# Reshaping a nanobody against a DUF2591 protein

The starting design was a 125-residue nanobody directed at a DUF2591 domain-containing protein from the Pseudomonas aeruginosa group. All structures and binding effects described here were computed, and none was measured.

Target sequence: MALHGSMVEVRASDLEGVALDWAVANAKTGKVLVFPEGEHFPPDGSISLNDDDFTLWLNDGEGDSEWWSPSTLWSQCGPLLDEHILSLRVAVEPKAGWEAVGGVKYSATAKDRDGCEKMAFGDTRMVATCRAVVEAELGALVSVPAELLC

Starting nanobody: QVQLQESGGGLVQAGGSLRLSCAASGRTFSIFSMGWFRQAPGKEREFVATIILSSGSAYYTDSVKGRFTISRDNAKNTVYLQMNSLKPDDTAVYYCAANVDYGRIYRTEGKYNYWGQGTQVTVSS

Structure prediction before any mutation:
Amino acid sequence: MALHGSMVEVRASDLEGVALDWAVANAKTGKVLVFPEGEHFPPDGSISLNDDDFTLWLNDGEGDSEWWSPSTLWSQCGPLLDEHILSLRVAVEPKAGWEAVGGVKYSATAKDRDGCEKMAFGDTRMVATCRAVVEAELGALVSVPAELLC
Amino acid sequence: QVQLQESGGGLVQAGGSLRLSCAASGRTFSIFSMGWFRQAPGKEREFVATIILSSGSAYYTDSVKGRFTISRDNAKNTVYLQMNSLKPDDTAVYYCAANVDYGRIYRTEGKYNYWGQGTQVTVSS
């Protein structure tokens, strides 16, 4: 059966890991499927959540799938950057330091549907990009399955 | 390369249980996932189950979900298929297969380059 879960609202700027990847999938496709089990294959380009282990999979329409992780895979993040991102740069820490534990953060700017620019930060360029896309497409508060936040 | 050796097939009555094993040898560090296919007489080989070795994540065809469990023992480079509540329709040769493409789940037999010899499972009514 499907997810047990209630949905939990989370700030796009706080998303990480599989929850961030899920939100990117939702922004990209409009819905994330529960891992399909059965007699027909999900459409090419759809993304499924396996609700036994909470992994995400990009489907090819022929029954095969590829791990979905745009926050860690450039092959998946790159098209998002090309399509959505106005600028991607090394961020200057606003307070000079302590919030950027251990290093430099990155910023990414995307344009939302109203034409407003949305800036997001991340410890990697891919995380910053994914967060910016999510905020631009879904808004500052995003509903995600509670199981992805553990 | 990778070599796969299946064991555990046999004859069992409907409702019974059987456990298949598939031991991998050779370049086992390259294996991302291992799985099982089966071929009934006169039918094409079909996907049964697969497991990602690093995480233990498992995927099943619908007709076996809830009855079959795939598992792994990474120390032994071995995967298992525990088959419960067996039905005559489960009668087939069961093949182990290994996938070396990182981050991919394949249900398409043509994507697997490493196969075992097959083990016969016969379920009598």

Numbering runs sequentially along each chain, without an antibody scheme. Residues belong to the nanobody unless marked as the target's.

CDR3 lay along target residues 63–67, pairing backbones with the strand there, while Arg104 and Lys111 formed salt bridges to target Glu66 and Asp64. Ile52 in CDR2 and Ile105 in CDR3 rested on target Trp57, and Tyr59 in CDR2 met target Phe35. Each mutant was made from, and compared with, the best design so far, called the parent sequence.

## Mutant 1

Phe32Ile, Tyr59His, Tyr106Arg and Thr108Gln spanned all three CDRs. Phe32 had touched target Trp67, Tyr59 target Phe35, Asn50 and Trp57, and the other two target Asp64.

By the model, this mutant was far less likely to bind. It had no reliable placement, so contacts could not explain the loss.

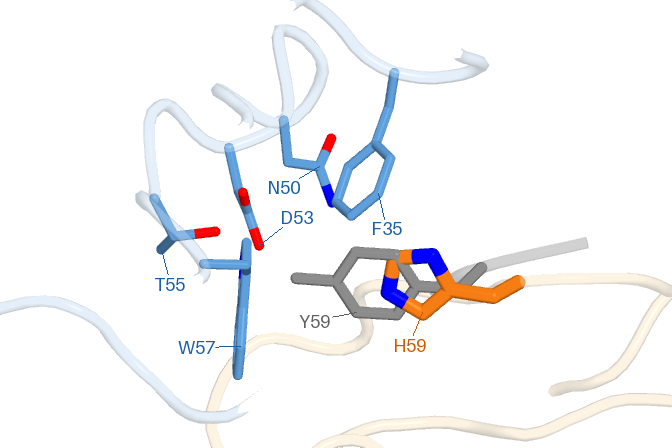
Tyr59His (old side chain gray, new orange) is shown with target Phe35, Asn50 and Trp57 (blue). Each close-up shows one of several predicted models, with close polar atoms joined by dashes; the text goes by what most predictions agree on, which may be fewer bonds.

## Mutant 2

Tyr59His returned with Phe32Trp, Arg104Asn and Tyr106Lys. Arg104 had paired with target Glu66, and Tyr106 had leaned on target Asp64.

Predicted binding became much less likely, with no clear pose. Neutral asparagine cannot form a salt bridge, which was one possible cost.

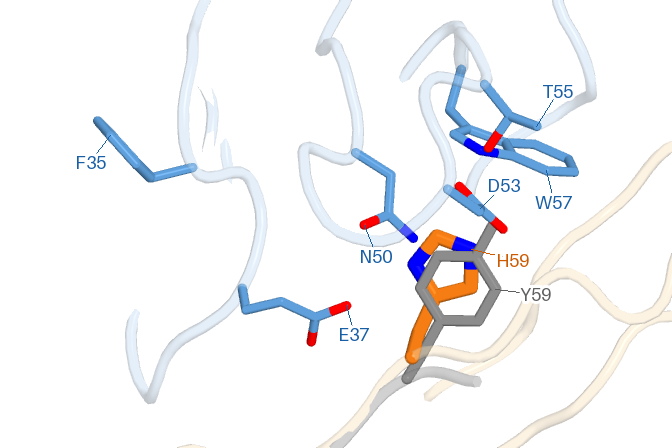
Tyr59His is shown with target Phe35, Glu37, Asn50 and Trp57.

## Mutant 3

Phe32Ala, Ile52Ser and Tyr106Gly shortened side chains that had met target Trp67, Trp57 and Asp64, respectively. Ala58Val enlarged one that grazed target Asn50.

The model rated binding far less likely and could not settle on a pose. The lost packing surface may have been responsible.

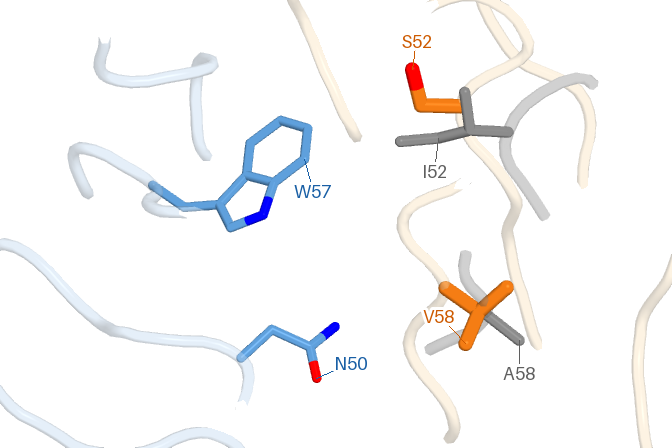
Ala58Val and Ile52Ser appear with target Asn50 and Trp57.

## Mutant 4

Ser57Ile and Tyr59Ala altered CDR2, where Ser57 had hydrogen-bonded to target Asp53 and Tyr59 had covered target Phe35 and Asn50.

The computed likelihood of binding fell sharply, and no dependable complex emerged. Alanine was probably too small to stand in for the ring.

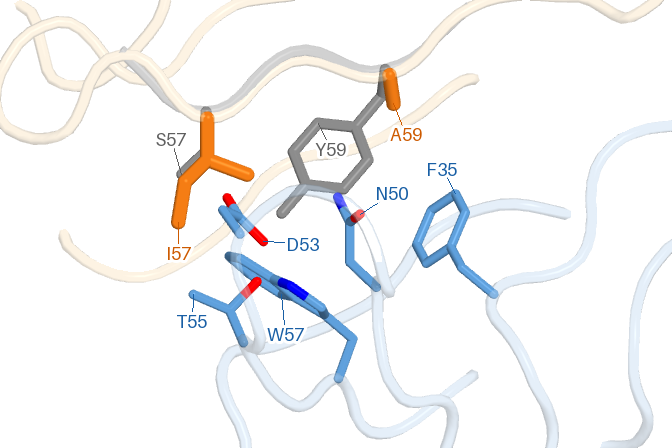
Tyr59Ala and Ser57Ile are overlaid on the parent's pose near target Phe35, Asn50 and Asp53.

## Mutant 5

Ile52Arg and Ile105Met replaced both isoleucines resting on target Trp57.

This pair was predicted to be far less likely to bind, and its position was uncertain. Compact, branched hydrocarbons may have suited the indole ring better than charged or more flexible chains.

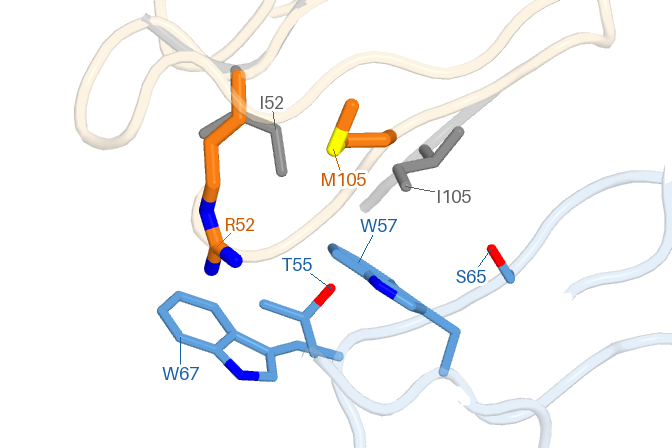
Ile105Met and Ile52Arg are overlaid on the parent's pose near target Trp57 and Trp67.

## Mutant 6

Gly103Tyr, Arg104Ile, Ile105Leu and Arg107Lys changed the CDR3 stretch that followed target residues 63–67 and reached target Trp57 and Phe35.

Binding was much less likely in the model. No trustworthy pose showed why, although isoleucine could not have kept the charge pairing with target Glu66.

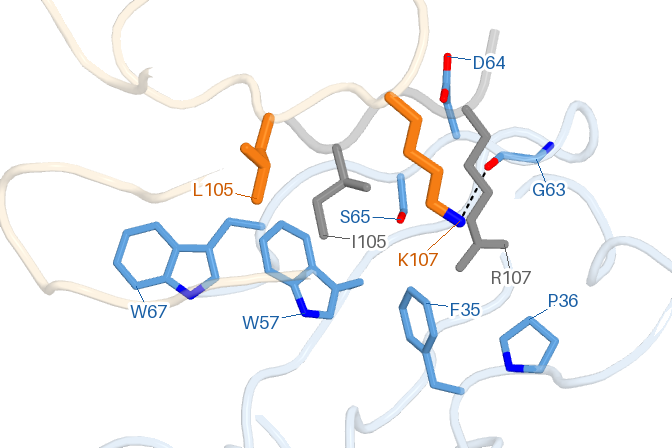
Arg107Lys and Ile105Leu appear with target Phe35, Trp57 and Asp64.

## Mutant 7

Ile52Pro and Ala58Val, at sites beside target Trp57 and Asn50, came with Arg104Thr and Arg107Ile. The arginines had engaged target Glu66 and Asp64.

The model made this mutant far less likely to bind and left its placement unresolved. Proline may have distorted CDR2, or the acidic surface may have favored the lost positive charges.

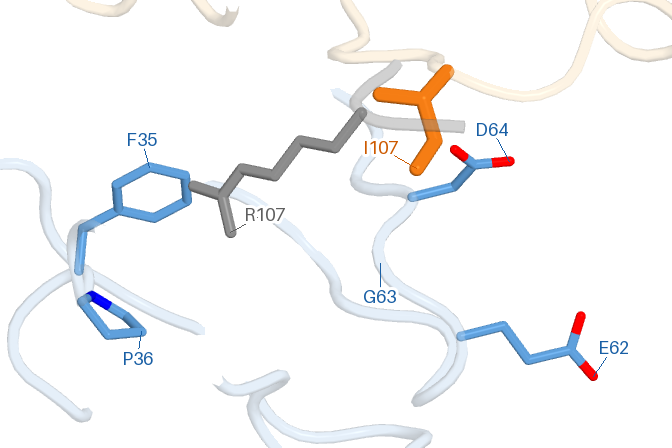
Arg107Ile is shown with target Phe35, Gly63 and Asp64.

## Mutant 8

Tyr59Phe removed the hydroxyl from a residue that had hydrogen-bonded to target Asn50 and Trp57. Ile105Leu moved the branch point of a side chain lying on target Trp57.

By the model, this mutant was more likely to bind, and it became the parent sequence. Phe59 stayed against target Phe35 without those hydrogen bonds. Leu105 kept its predecessor's contacts and also reached target Phe35. A more continuous hydrophobic patch plausibly helped, though neither replacement was tested alone.

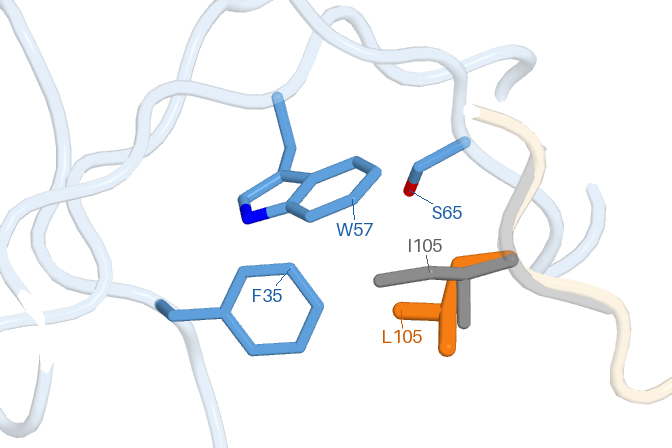
Ile105Leu is shown with target Phe35, Trp57 and Ser65.

## Mutant 9

Phe59Ser and Leu105Val changed residues on target Phe35. Tyr102Ile and Arg107Gln changed partners of target Trp67 and Asp64.

The predicted chance of binding dropped steeply, leaving no convincing pose. Smaller residues at 59 and 105 may have uncovered the hydrophobic patch.

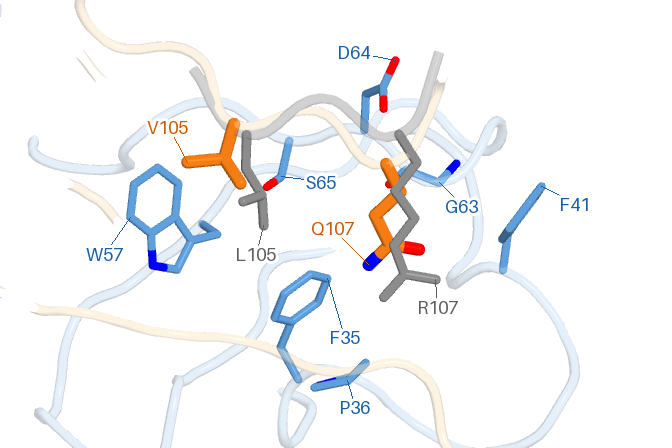
Arg107Gln and Leu105Val appear with target Phe35, Trp57 and Asp64.

## Mutant 10

Ile52Leu and Leu105Glu replaced neighbors of target Trp57. Gly103Ser and Tyr106Asn replaced those of target Trp67 and Asp64.

The model found binding far less likely and gave no firm placement. A carboxylate at 105 was probably ill suited to aromatic surroundings on an acidic target.

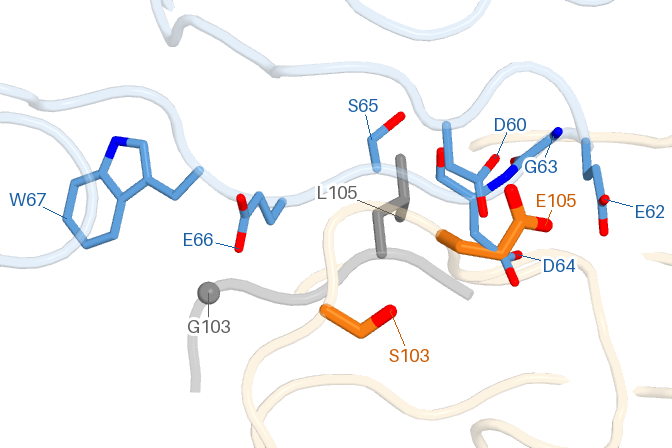
Leu105Glu and Gly103Ser are overlaid on the parent's pose near target Asp64, Ser65, Glu66 and Trp67.

## Mutant 11

This mutant combined Phe29Ser, Ser57Gly, Gly103Arg and Arg104Lys. Phe29 in CDR1 had made no lasting contact, and Ser57 had bonded to target Asp53. Gly103 had paired with the backbone of target Trp67, and Arg104 with the charge of target Glu66.

It was far more likely to bind, by the model, and all four replacements were carried forward. Arg103 kept the backbone bond and added packing against target Trp67, while Lys104 preserved the salt bridge. Gly57 only brushed target Asp52 and Asp53, and Ser29 stayed out of contact.

The nanobody also shifted, giving up framework contacts with target residues 37–39 as Asp62 met target Pro36 and the Ala58 backbone bonded to target Asn50 and Asp52. Glycine may have let CDR2 settle closer while arginine covered the tryptophan, but their shares of the gain could not be separated.

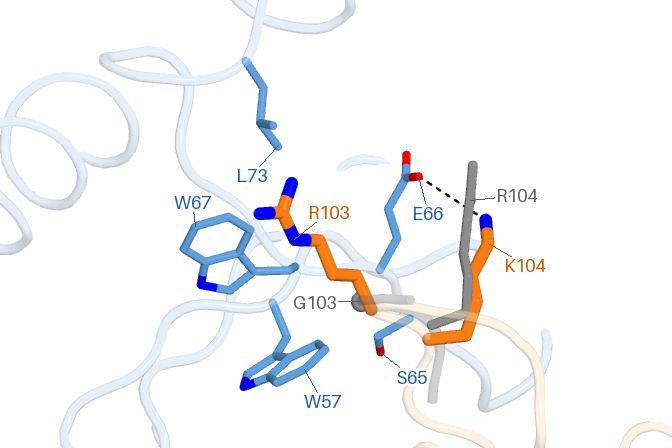
Gly103Arg and Arg104Lys appear with target Glu66, Trp67 and Leu73.

## Mutant 12

Gly57Arg accompanied Tyr106Asn, Arg107Trp and Lys111Glu. Tyr106 and Lys111 had engaged target Asp64. In the shifted pose, Arg107 had formed a salt bridge to target Glu37 and hydrogen bonds to target Asn59, Gly63 and Ser65.

Modelled binding became much less likely, with no credible pose. Tryptophan probably broke that polar network, and Glu111 may have repelled target Asp64.

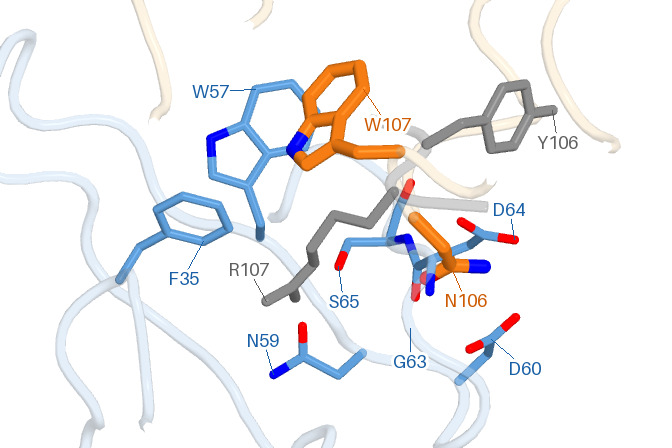
Arg107Trp and Tyr106Asn are overlaid on the parent's pose near target Phe35, Asn59 and Asp64.

## Mutant 13

Ile52Val, Ala58Arg, Arg103Leu and Arg107Ala changed partners of target Trp57, Asp52, Trp67 and Glu37, respectively.

The model judged this mutant less likely to bind. Val52 still touched target Trp57, Arg58 gained a salt bridge to target Asp52, and Leu103 reached target Leu73. However, Ala107 kept only its contacts with target Gly63 and Asp64, and Leu105 left target Phe35. Losing the Arg107 network probably outweighed the gains.

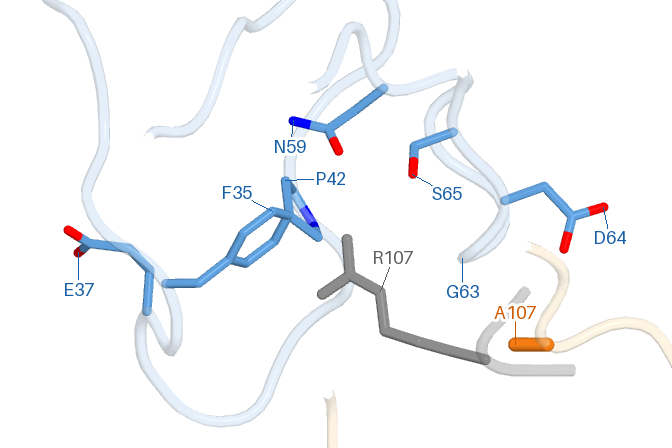
Arg107Ala is shown with target Phe35, Glu37, Asn59 and Ser65.

## Mutant 14

Phe32Tyr was combined with Thr108Leu, Glu109Pro and Gly110Asn in CDR3. Of the old residues, only Thr108 had made persistent contact in the parent's pose, touching target Phe41 and hydrogen-bonding to target Asp64.

Binding was predicted to be more likely, making this the new parent sequence. Leu108 lay against target Phe41, which Arg107 now also reached, although both positions lost their hydrogen bonds to target Asp64. Tyr32 skimmed target Trp57, while Pro109 and Asn110 made no consistent contact. Better nonpolar packing, or a loop stiffened by proline, could have explained the gain.

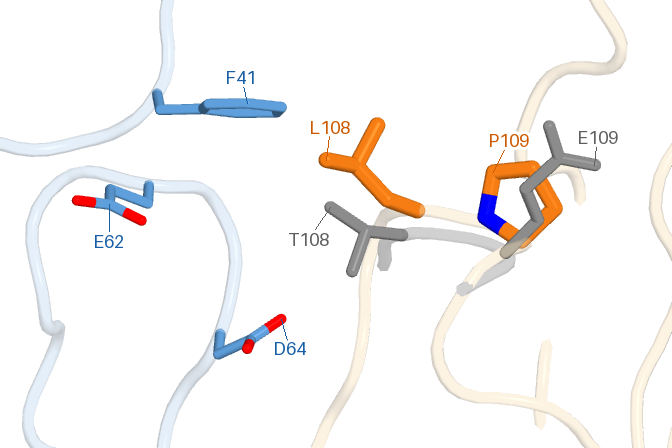
Thr108Leu and Glu109Pro appear with target Phe41, Glu62 and Asp64.

## Mutant 15

Phe59Leu and Leu105Tyr altered residues spanning target Phe35 and Trp57. Arg103Tyr and Tyr106Arg altered those against target Trp67 and Asp64.

This mutant was far less likely to bind in the model and could not be placed reliably. The hydrophobic patch may have depended on shape, with a ring fitting at 59 but crowding 105.

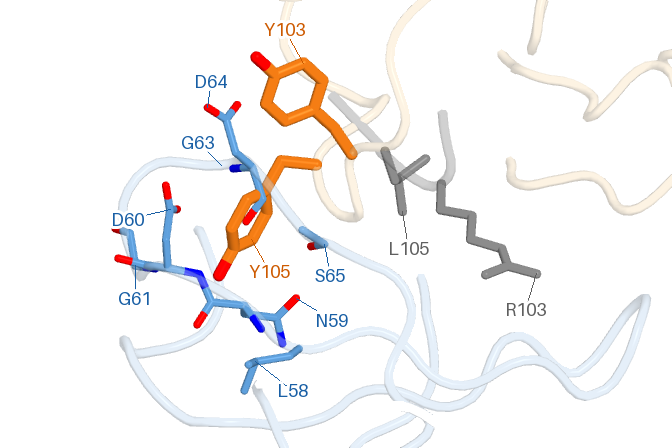
Arg103Tyr and Leu105Tyr are overlaid on the parent's pose near target Asn59, Asp64 and Ser65.

## Mutant 16

Ser55Pro and Ala58Pro came with Leu105Gly and Tyr106Lys. Ser55 had grazed target Asp53, and Ala58 had bonded to target Asn50 and Asp52. Leu105 had filled the hydrophobic patch, with Tyr106 on target Asp64.

The computed prospect of binding was far lower, and the pose was undetermined. Proline lacks a backbone hydrogen-bond donor and glycine a side chain, so both loops may have lost their hold.

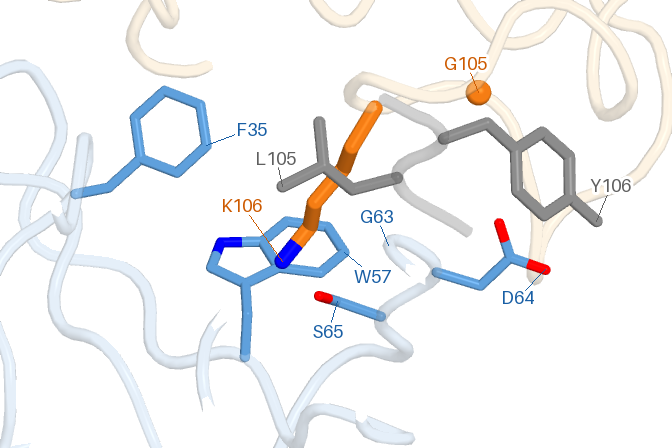
Leu105Gly and Tyr106Lys are overlaid on the parent's pose near target Phe35, Trp57 and Asp64.

## Mutant 17

Tyr32Val and Tyr106His replaced one tyrosine that had skimmed target Trp57 and another that had rested on target Asp64.

By the model, binding was far less likely, with no well-defined complex. Such modest contacts did not explain so large a loss, though either ring may have supported the loops' shape.

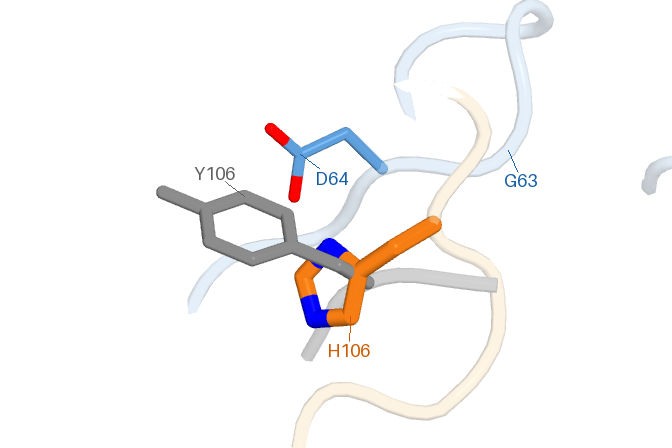
Tyr106His is shown with target Gly63 and Asp64.

## The final design and what the target favors

Mutant 14 was the best design and was predicted to be far more likely to bind than the start. It carried Phe29Ser, Phe32Tyr, Ser57Gly, Tyr59Phe, Gly103Arg, Arg104Lys, Ile105Leu, Thr108Leu, Glu109Pro and Gly110Asn, and its interface was modelled with confidence.

Final nanobody: QVQLQESGGGLVQAGGSLRLSCAASGRTSSIYSMGWFRQAPGKEREFVATIILSSGGAFYTDSVKGRFTISRDNAKNTVYLQMNSLKPDDTAVYYCAANVDYRKLYRLPNKYNYWGQGTQVTVSS

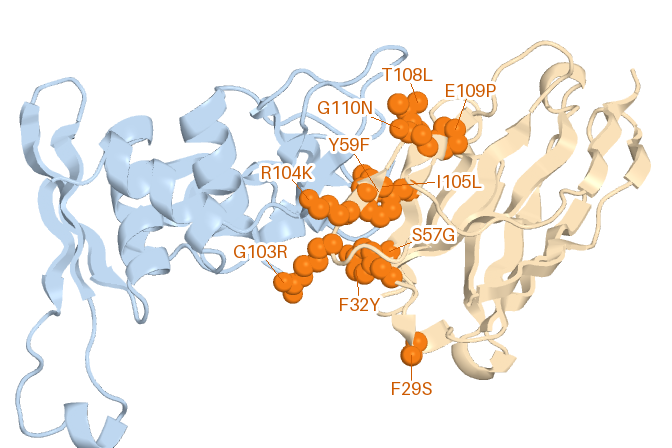
The final complex shows the target in pale blue and the nanobody in pale orange, with replaced side chains as orange spheres.

The predictions favored fitted hydrophobic side chains over the target's aromatic residues: Ile52, Phe59 and Leu105 on the patch formed by target Phe35 and Trp57, and Leu108 on target Phe41. Backbone hydrogen bonds from positions 58, 103 and 105 aligned the loops, and the long Arg103 side chain covered target Trp67. Around this core they favored positive charge, with Lys65, Lys104, Arg107 and Lys111 meeting target Asp51, Glu66, Glu37 and Asp64, respectively.

The predictions disfavored mutants that lost the six-membered ring at 59, put anything but leucine or isoleucine at 105, removed the charge at 104, or replaced Ile52, Tyr106 or Arg107. Because replacements always came in groups, each of these preferences remains an inference.